Target, thiamine-phosphate synthase: MRGLYLITNDDPLEILLEKLDAALATGQVAILQYRRKKIAKSDQPAEVKQIKQLCEKYQTPFVINDDLELAAQFGLGVHLGQTDGEITDAKAQLVEGAIIGRTCANSLELAELAIAQGATYVAFGAIYATSTKPEAGNIGLETLKQASLQFKNVPICAIGGLTVENSQVVVDSGADLCAVISDILGRSVAEIPARVNAWANLFVNHS

Starting design, a 79-residue minibinder: SPEDEYLIILITAYLRAQGYYRREIAQYQAELARLQAAGDPADADEIARVEREIAKNKRQLAKAIRESNRLIIKLARSQ

Modelled complex:
Amino acid sequence: MRGLYLITNDDPLEILLEKLDAALATGQVAILQYRRKKIAKSDQPAEVKQIKQLCEKYQTPFVINDDLELAAQFGLGVHLGQTDGEITDAKAQLVEGAIIGRTCANSLELAELAIAQGATYVAFGAIYATSTKPEAGNIGLETLKQASLQFKNVPICAIGGLTVENSQVVVDSGADLCAVISDILGRSVAEIPARVNAWANLFVNHS
Amino acid sequence: SPEDEYLIILITAYLRAQGYYRREIAQYQAELARLQAAGDPADADEIARVEREIAKNKRQLAKAIRESNRLIIKLARSQ
Repeated sequence: MRGLYLITNDDPLEILLEKLDAALATGQVAILQYRRKKIAKSDQPAEVKQIKQLCEKYQTPFVINDDLELAAQFGLGVHLGQTDGEITDAKAQLVEGAIIGRTCANSLELAELAIAQGATYVAFGAIYATSTKPEAGNIGLETLKQASLQFKNVPICAIGGLTVENSQVVVDSGADLCAVISDILGRSVAEIPARVNAWANLFVNHS
Repeated sequence: SPEDEYLIILITAYLRAQGYYRREIAQYQAELARLQAAGDPADADEIARVEREIAKNKRQLAKAIRESNRLIIKLARSQ
């Protein structure tokens, strides 16, 4: 699993569906995550049903952010932050072979634990977000390099502040996936296919 | 046995995660002390955020300790 990891934003559903259709139709989105901060939980199943149909149309892997019950309801994978429940619970409740992702901050220790618990991929970040530890520097890029050396059979995802312009070094540091929201979904429907293809070009190796 | 080997791997991972959580707590406690010593009312939101991070890491540390203890007992009983 390698390439652009797209995460939904808070656009109205009709607009979001148009943008996702444009992005997924390129065939260059490696995986999509459903993440809706402004939609009531009771309304989310109807949205997930429609987006799942779109992901099936374009054969794009699809996962739910945080909500294990919602993921289980639709036979989908899940992405879990450190406080979003246990990987072992996700393995017990989800279909066999479901994608289970874990956010691990900038910690190789947390990633090692997640992998031992059965995570499908591990994610590190924020790479470029405003630091709340101003002394930290480029710890995220060094963590990616060490993770790619240490965890060879698990996809490594980078998150936080990623754009096409700043992510060649992220991919070169060992990221298999780059998680993006606004760099894709902040653009117009017409602009999105070109931006997705620009992301795909970062993952082309020149050995 | 293969089951015991997996338990050892998982126990080790939880012990290393405990080390990470303890380091994070210490770092945030030091940052909290710096913010409180400065006494700047503009830092109120940052103080609240740092306090939430301390509480989050303490909960995660407690969980990692419980899990490692449970697994150590399980390993001892399987031998």

The site centres on a target helix, where hydrophobic Leu110, Leu113 and Ala116 lie alongside Glu109, Glu112 and Gln117. The binder lays its first helix against this surface, while its second reaches a target loop carrying Gln82, Thr83 and Glu86.

All structures and changes in binding described here are computed rather than measured. Each mutant is compared with the parent sequence, meaning the best design so far.

## Mutant 1: Tyr6Gln/Ala17Val/Lys56Tyr

What happens when Tyr6Gln and Ala17Val, in the binder's first helix, join Lys56Tyr in its second?

Prediction: The mutant comes out ahead and becomes the parent sequence. Ala17 only grazes the target's Glu109, Leu110 and Leu113, whereas Val17 packs against them. Gln6 keeps a hydrogen bond to the backbone of target Ala116, and Tyr56 rests on target Thr83 as lysine does. Elsewhere, binder Ile9 meets Ala116, while Gln60 loses its hydrogen bond to target Gln82 and Lys63 its packing on target Glu86. Valine may fill a hydrophobic gap, but no single mutation can take the credit.

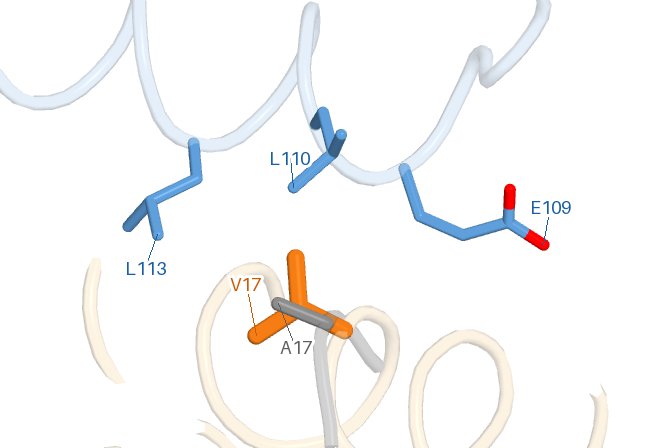
Ala17Val, with the old side chain gray, the new one orange, and target Glu109, Leu110 and Leu113 blue. Here and below, any dashes link polar atoms that lie close in one sampled model; some don't hold up in repeat predictions, and the text doesn't count them.

## Mutant 2: Ala13Leu

How does Ala13Leu, a larger hydrophobic side chain one turn from Val17, fare?

Prediction: Predicted affinity is higher, and the mutation is kept. Both residues contact the target's Glu112 and Leu113, but leucine probably buries more nonpolar surface there. The gain comes even though binder Ile9 leaves target Ala116.

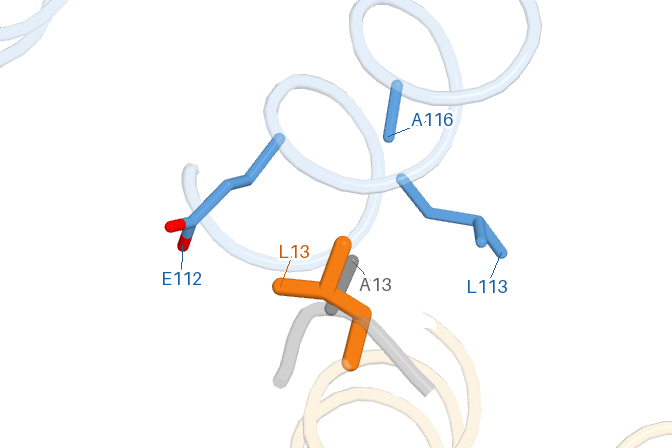
Ala13Leu beside target Glu112, Leu113 and Ala116.

## Mutant 3: Asn57His

What does Asn57His, exchanging an amide for a ring in the second helix, do?

Prediction: The predicted effect is positive, so His57 joins the parent sequence. Neither residue holds a steady contact with the target, which leaves the gain unexplained.

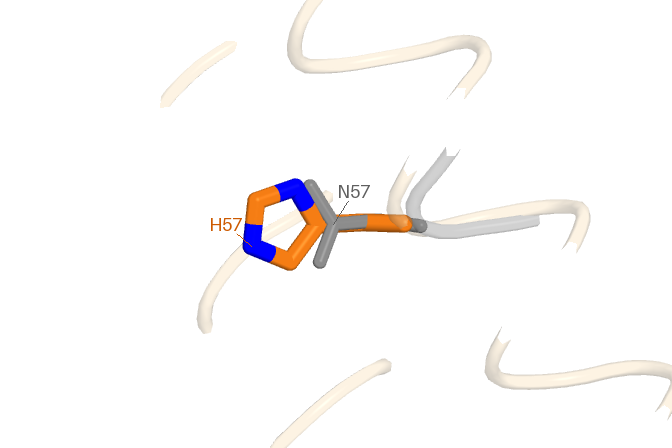
Asn57His, with no target residue near enough to draw.

## Mutant 4: Glu46Lys/Arg49Pro

What follows from Glu46Lys/Arg49Pro, a charge reversal and a proline in the second helix?

Prediction: By the model, this mutant is more likely to bind, and both mutations carry forward. Position 46 loses a glancing contact with target Thr132, while position 49 keeps one. Proline often disturbs helices, and these faint contacts reveal neither why the pair helps nor which mutation matters.

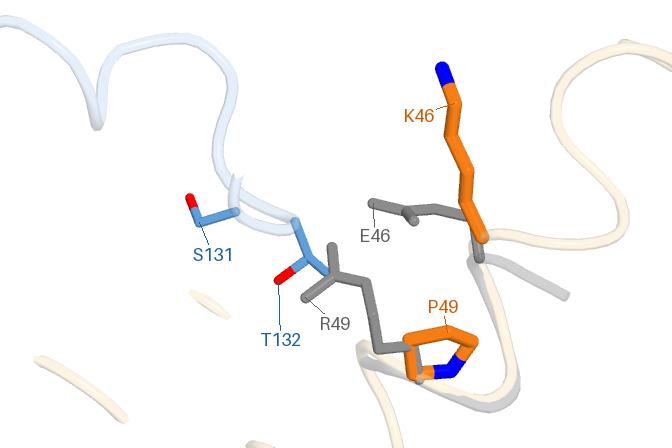
Glu46Lys/Arg49Pro near target Ser131 and Thr132.

## Mutant 5: Tyr20Lys

How does the binder respond to Tyr20Lys, which puts a positive charge near target Glu109?

Prediction: Predicted affinity is far lower, and the parent sequence stands. Lys20 still reaches the target's Ser107, Glu109 and Leu110, but a flexible chain probably covers them less well than a broad ring. Binder Tyr21 also loses Leu110, and contacts gained by Gln6 and Leu10 with target Ala116 do not compensate.

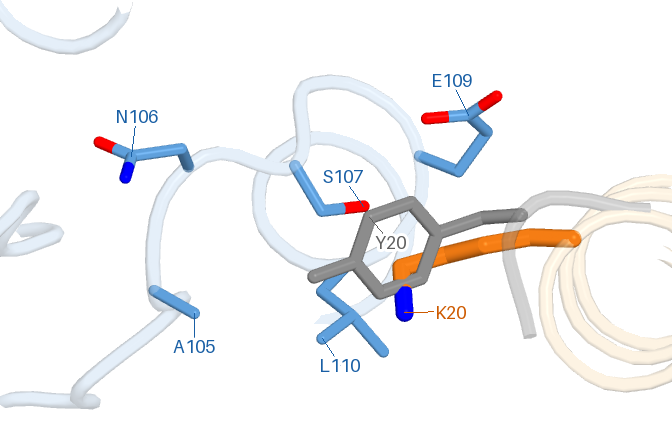
Tyr20Lys against target Ser107, Glu109 and Leu110.

## Mutant 6: Pro49Glu

Does Pro49Glu, replacing the proline with a more usual helix residue, change anything?

Prediction: The predicted effect is neutral, and Pro49 stays. Proline merely brushes target Thr132 and glutamate finds no lasting partner, suggesting that proline itself is not essential.

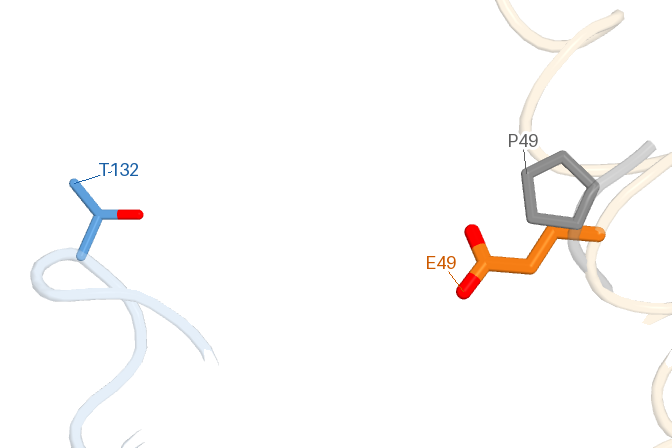
Pro49Glu near target Thr132.

## Mutant 7: Gln27Glu

What if Gln27Glu, in the first helix, sets a negative charge opposite target Lys133?

Prediction: The mutant comes out about level and is not kept. The hydrogen bond to Lys133 becomes a salt bridge, but the cost of drawing a charged group away from water may cancel the added attraction.

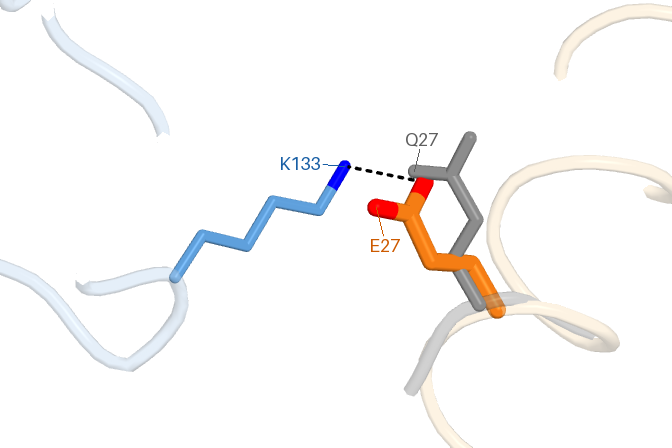
Gln27Glu beside target Lys133.

## Mutant 8: Tyr20Val

How does a compact hydrophobic side chain, from Tyr20Val, compare with the ring?

Prediction: The mutant falls far behind, so Tyr20 remains. Valine touches target Glu109 but loses Ser107 and Leu110. It seems too short to span the patch where the target's loop meets its helix.

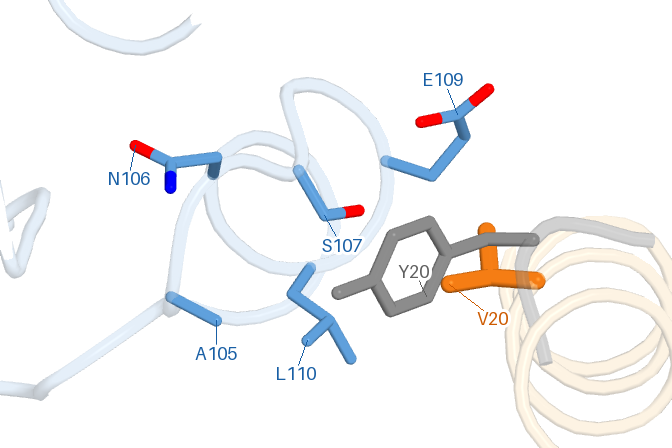
Tyr20Val with target Ser107, Glu109 and Leu110.

## Mutant 9: Leu13Ala

What does Leu13Ala do, restoring the original residue in the current parent sequence?

Prediction: Predicted affinity is lower, and leucine is retained. Alanine still contacts target Glu112 and Leu113, and the binder even gains a Gln6 hydrogen bond to target Ala116 and Leu10 packing on Ala116 and Gln117. As with mutant 2, how fully this space is filled appears to matter.

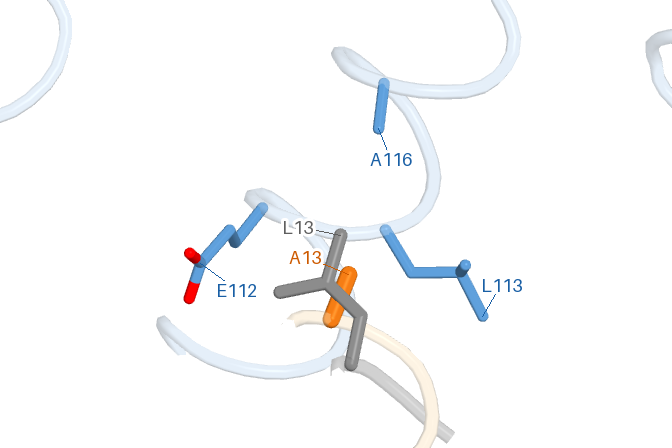
Leu13Ala beside target Glu112, Leu113 and Ala116.

## Mutant 10: Glu24Asp

What is the effect of Glu24Asp, which shortens a first-helix side chain while keeping its charge?

Prediction: The model makes this mutant much less likely to bind, and it is dropped. Glu24 forms a salt bridge with target Lys133, whereas Asp24 has no steady contact. The missing bridge need not be the cause, since aspartate also favors helices less and may unsettle this one.

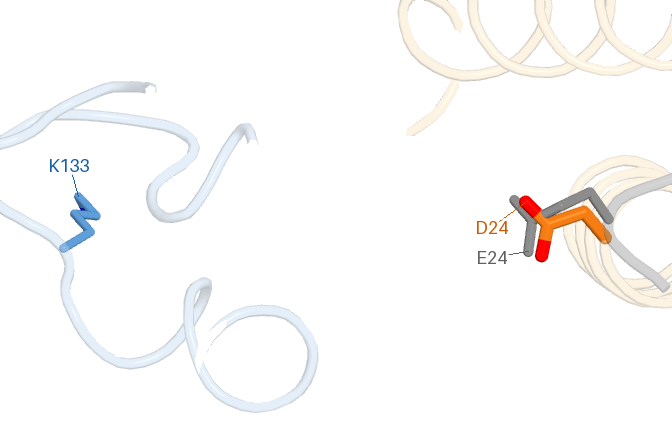
Glu24Asp near target Lys133.

## Mutant 11: Leu13Tyr

What happens when Leu13Tyr presents an aromatic ring to the target helix?

Prediction: The predicted effect is strongly negative, and Leu13 stays. Leucine nestles against target Glu112 and Leu113, but the mutant cannot be placed on the target with confidence. Tyrosine may simply be too bulky to fit between the helices.

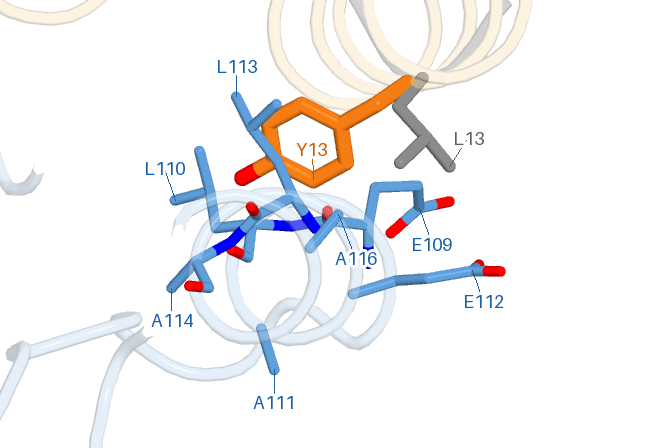
Leu13Tyr laid onto the parent sequence's pose, near target Glu109, Glu112, Leu113 and Ala116.

## Mutant 12: Glu24Lys

How does Glu24Lys, reversing the charge that faces target Lys133, turn out?

Prediction: Predicted affinity is about unchanged, and the parent sequence keeps Glu24. The salt bridge disappears with no steady contact replacing it, so its loss alone cannot explain Glu24Asp. Lysine and glutamate are both long and comfortable in helices, which may count for more than charge here.

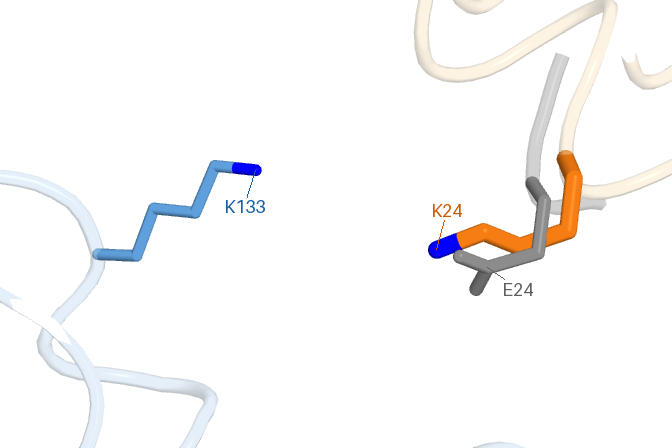
Glu24Lys near target Lys133.

## Mutant 13: Tyr20Ser/Gln27Glu/Glu53Tyr

What comes of Tyr20Ser/Gln27Glu/Glu53Tyr, which alters both helices?

Prediction: This mutant comes out far behind and is set aside. In the parent sequence, Tyr20 covers target Ser107, Glu109 and Leu110, Gln27 bonds to target Lys133, and Glu53 skims target Thr132. The mutant has no reliable placement to compare. Losing the ring is a plausible cause, given the other position 20 mutants and the neutral Gln27Glu, but Glu53Tyr is untested alone.

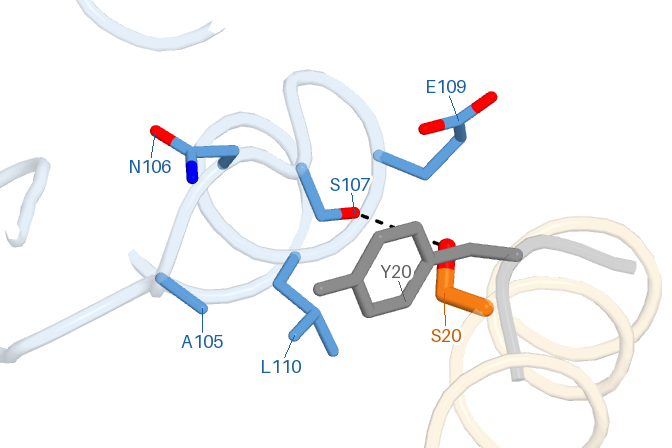
Tyr20Ser with target Ser107, Glu109 and Leu110.

## Mutant 14: Leu13Ala/Gln27Glu

How do two mutations already seen separately behave together as Leu13Ala/Gln27Glu?

Prediction: Predicted affinity is far lower, and neither is adopted. Ala13 still meets target Glu112 and Leu113, but Glu27 now makes no steady contact with target Lys133. Binder Gln6 and Leu10 gain contacts with target Ala116, and Tyr56 with target Thr83. The loss exceeds that of Leu13Ala alone, perhaps because the helix sits differently and leaves the new charge unpaired.

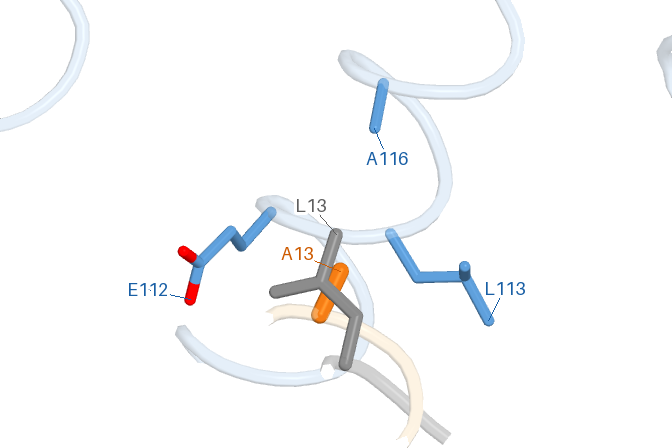
Leu13Ala from the double mutant, with target Glu112, Leu113 and Ala116.

## Mutant 15: Leu13Arg/Tyr28His/Glu31Tyr

What does Leu13Arg/Tyr28His/Glu31Tyr, spread along the first helix, do?

Prediction: Binding is much less likely by the model, and the parent sequence is unchanged. Beforehand, Leu13 lies against target Glu112 and Leu113, Tyr28 against target Lys133, and Glu31 just reaches target Thr132. No trustworthy arrangement emerges for the mutant. A long, charged arginine may suit leucine's place poorly, though the other mutations could also contribute.

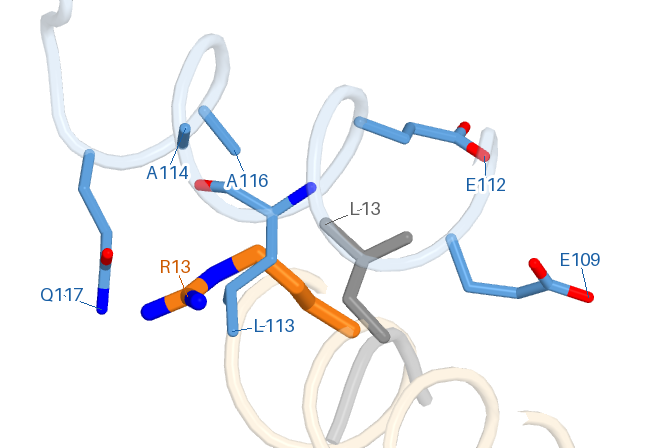
Leu13Arg laid onto the parent sequence's pose, near target Glu109, Glu112, Leu113 and Ala116.

## The final design and its lessons

The best design is mutant 4, carrying Tyr6Gln/Ala13Leu/Ala17Val/Glu46Lys/Arg49Pro/Lys56Tyr/Asn57His. It comes out far ahead of the start in the prediction, with a confidently modelled interface.

Final sequence: SPEDEQLIILITLYLRVQGYYRREIAQYQAELARLQAAGDPADADKIAPVEREIAYHKRQLAKAIRESNRLIIKLARSQ

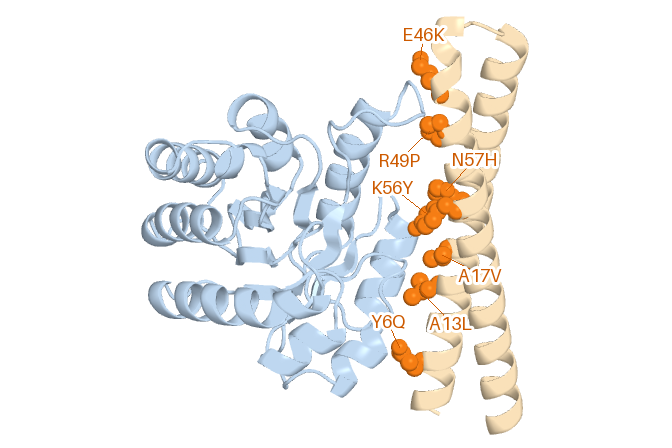
The final complex, with the target pale blue, the binder pale orange, and side chains that differ from the start as orange spheres.

The predictions favor a binder helix with a hydrophobic face over target Leu110 and Leu113. The clearest preferences are a medium-sized aliphatic residue at position 13 and tyrosine's ring at 20, with Tyr14, Val17 and Tyr21 completing the face. Around it, binder Arg16, Arg23 and Lys63 pair with target Glu112, Glu109 and Glu86 respectively, though these pairs are untested by mutation. Binder Glu24, Gln27 and Tyr28 meet target Lys133, and Val50 rests on target Thr132.

The predictions disfavor shrinking Leu13 to alanine, enlarging it to tyrosine, trading Tyr20 for a small or flexible residue, and placing aspartate at 24, where a long, helix-friendly side chain seems preferred. Changing the charges around target Lys133 brings no predicted gain, so the model appears to reward fit along the target helix most.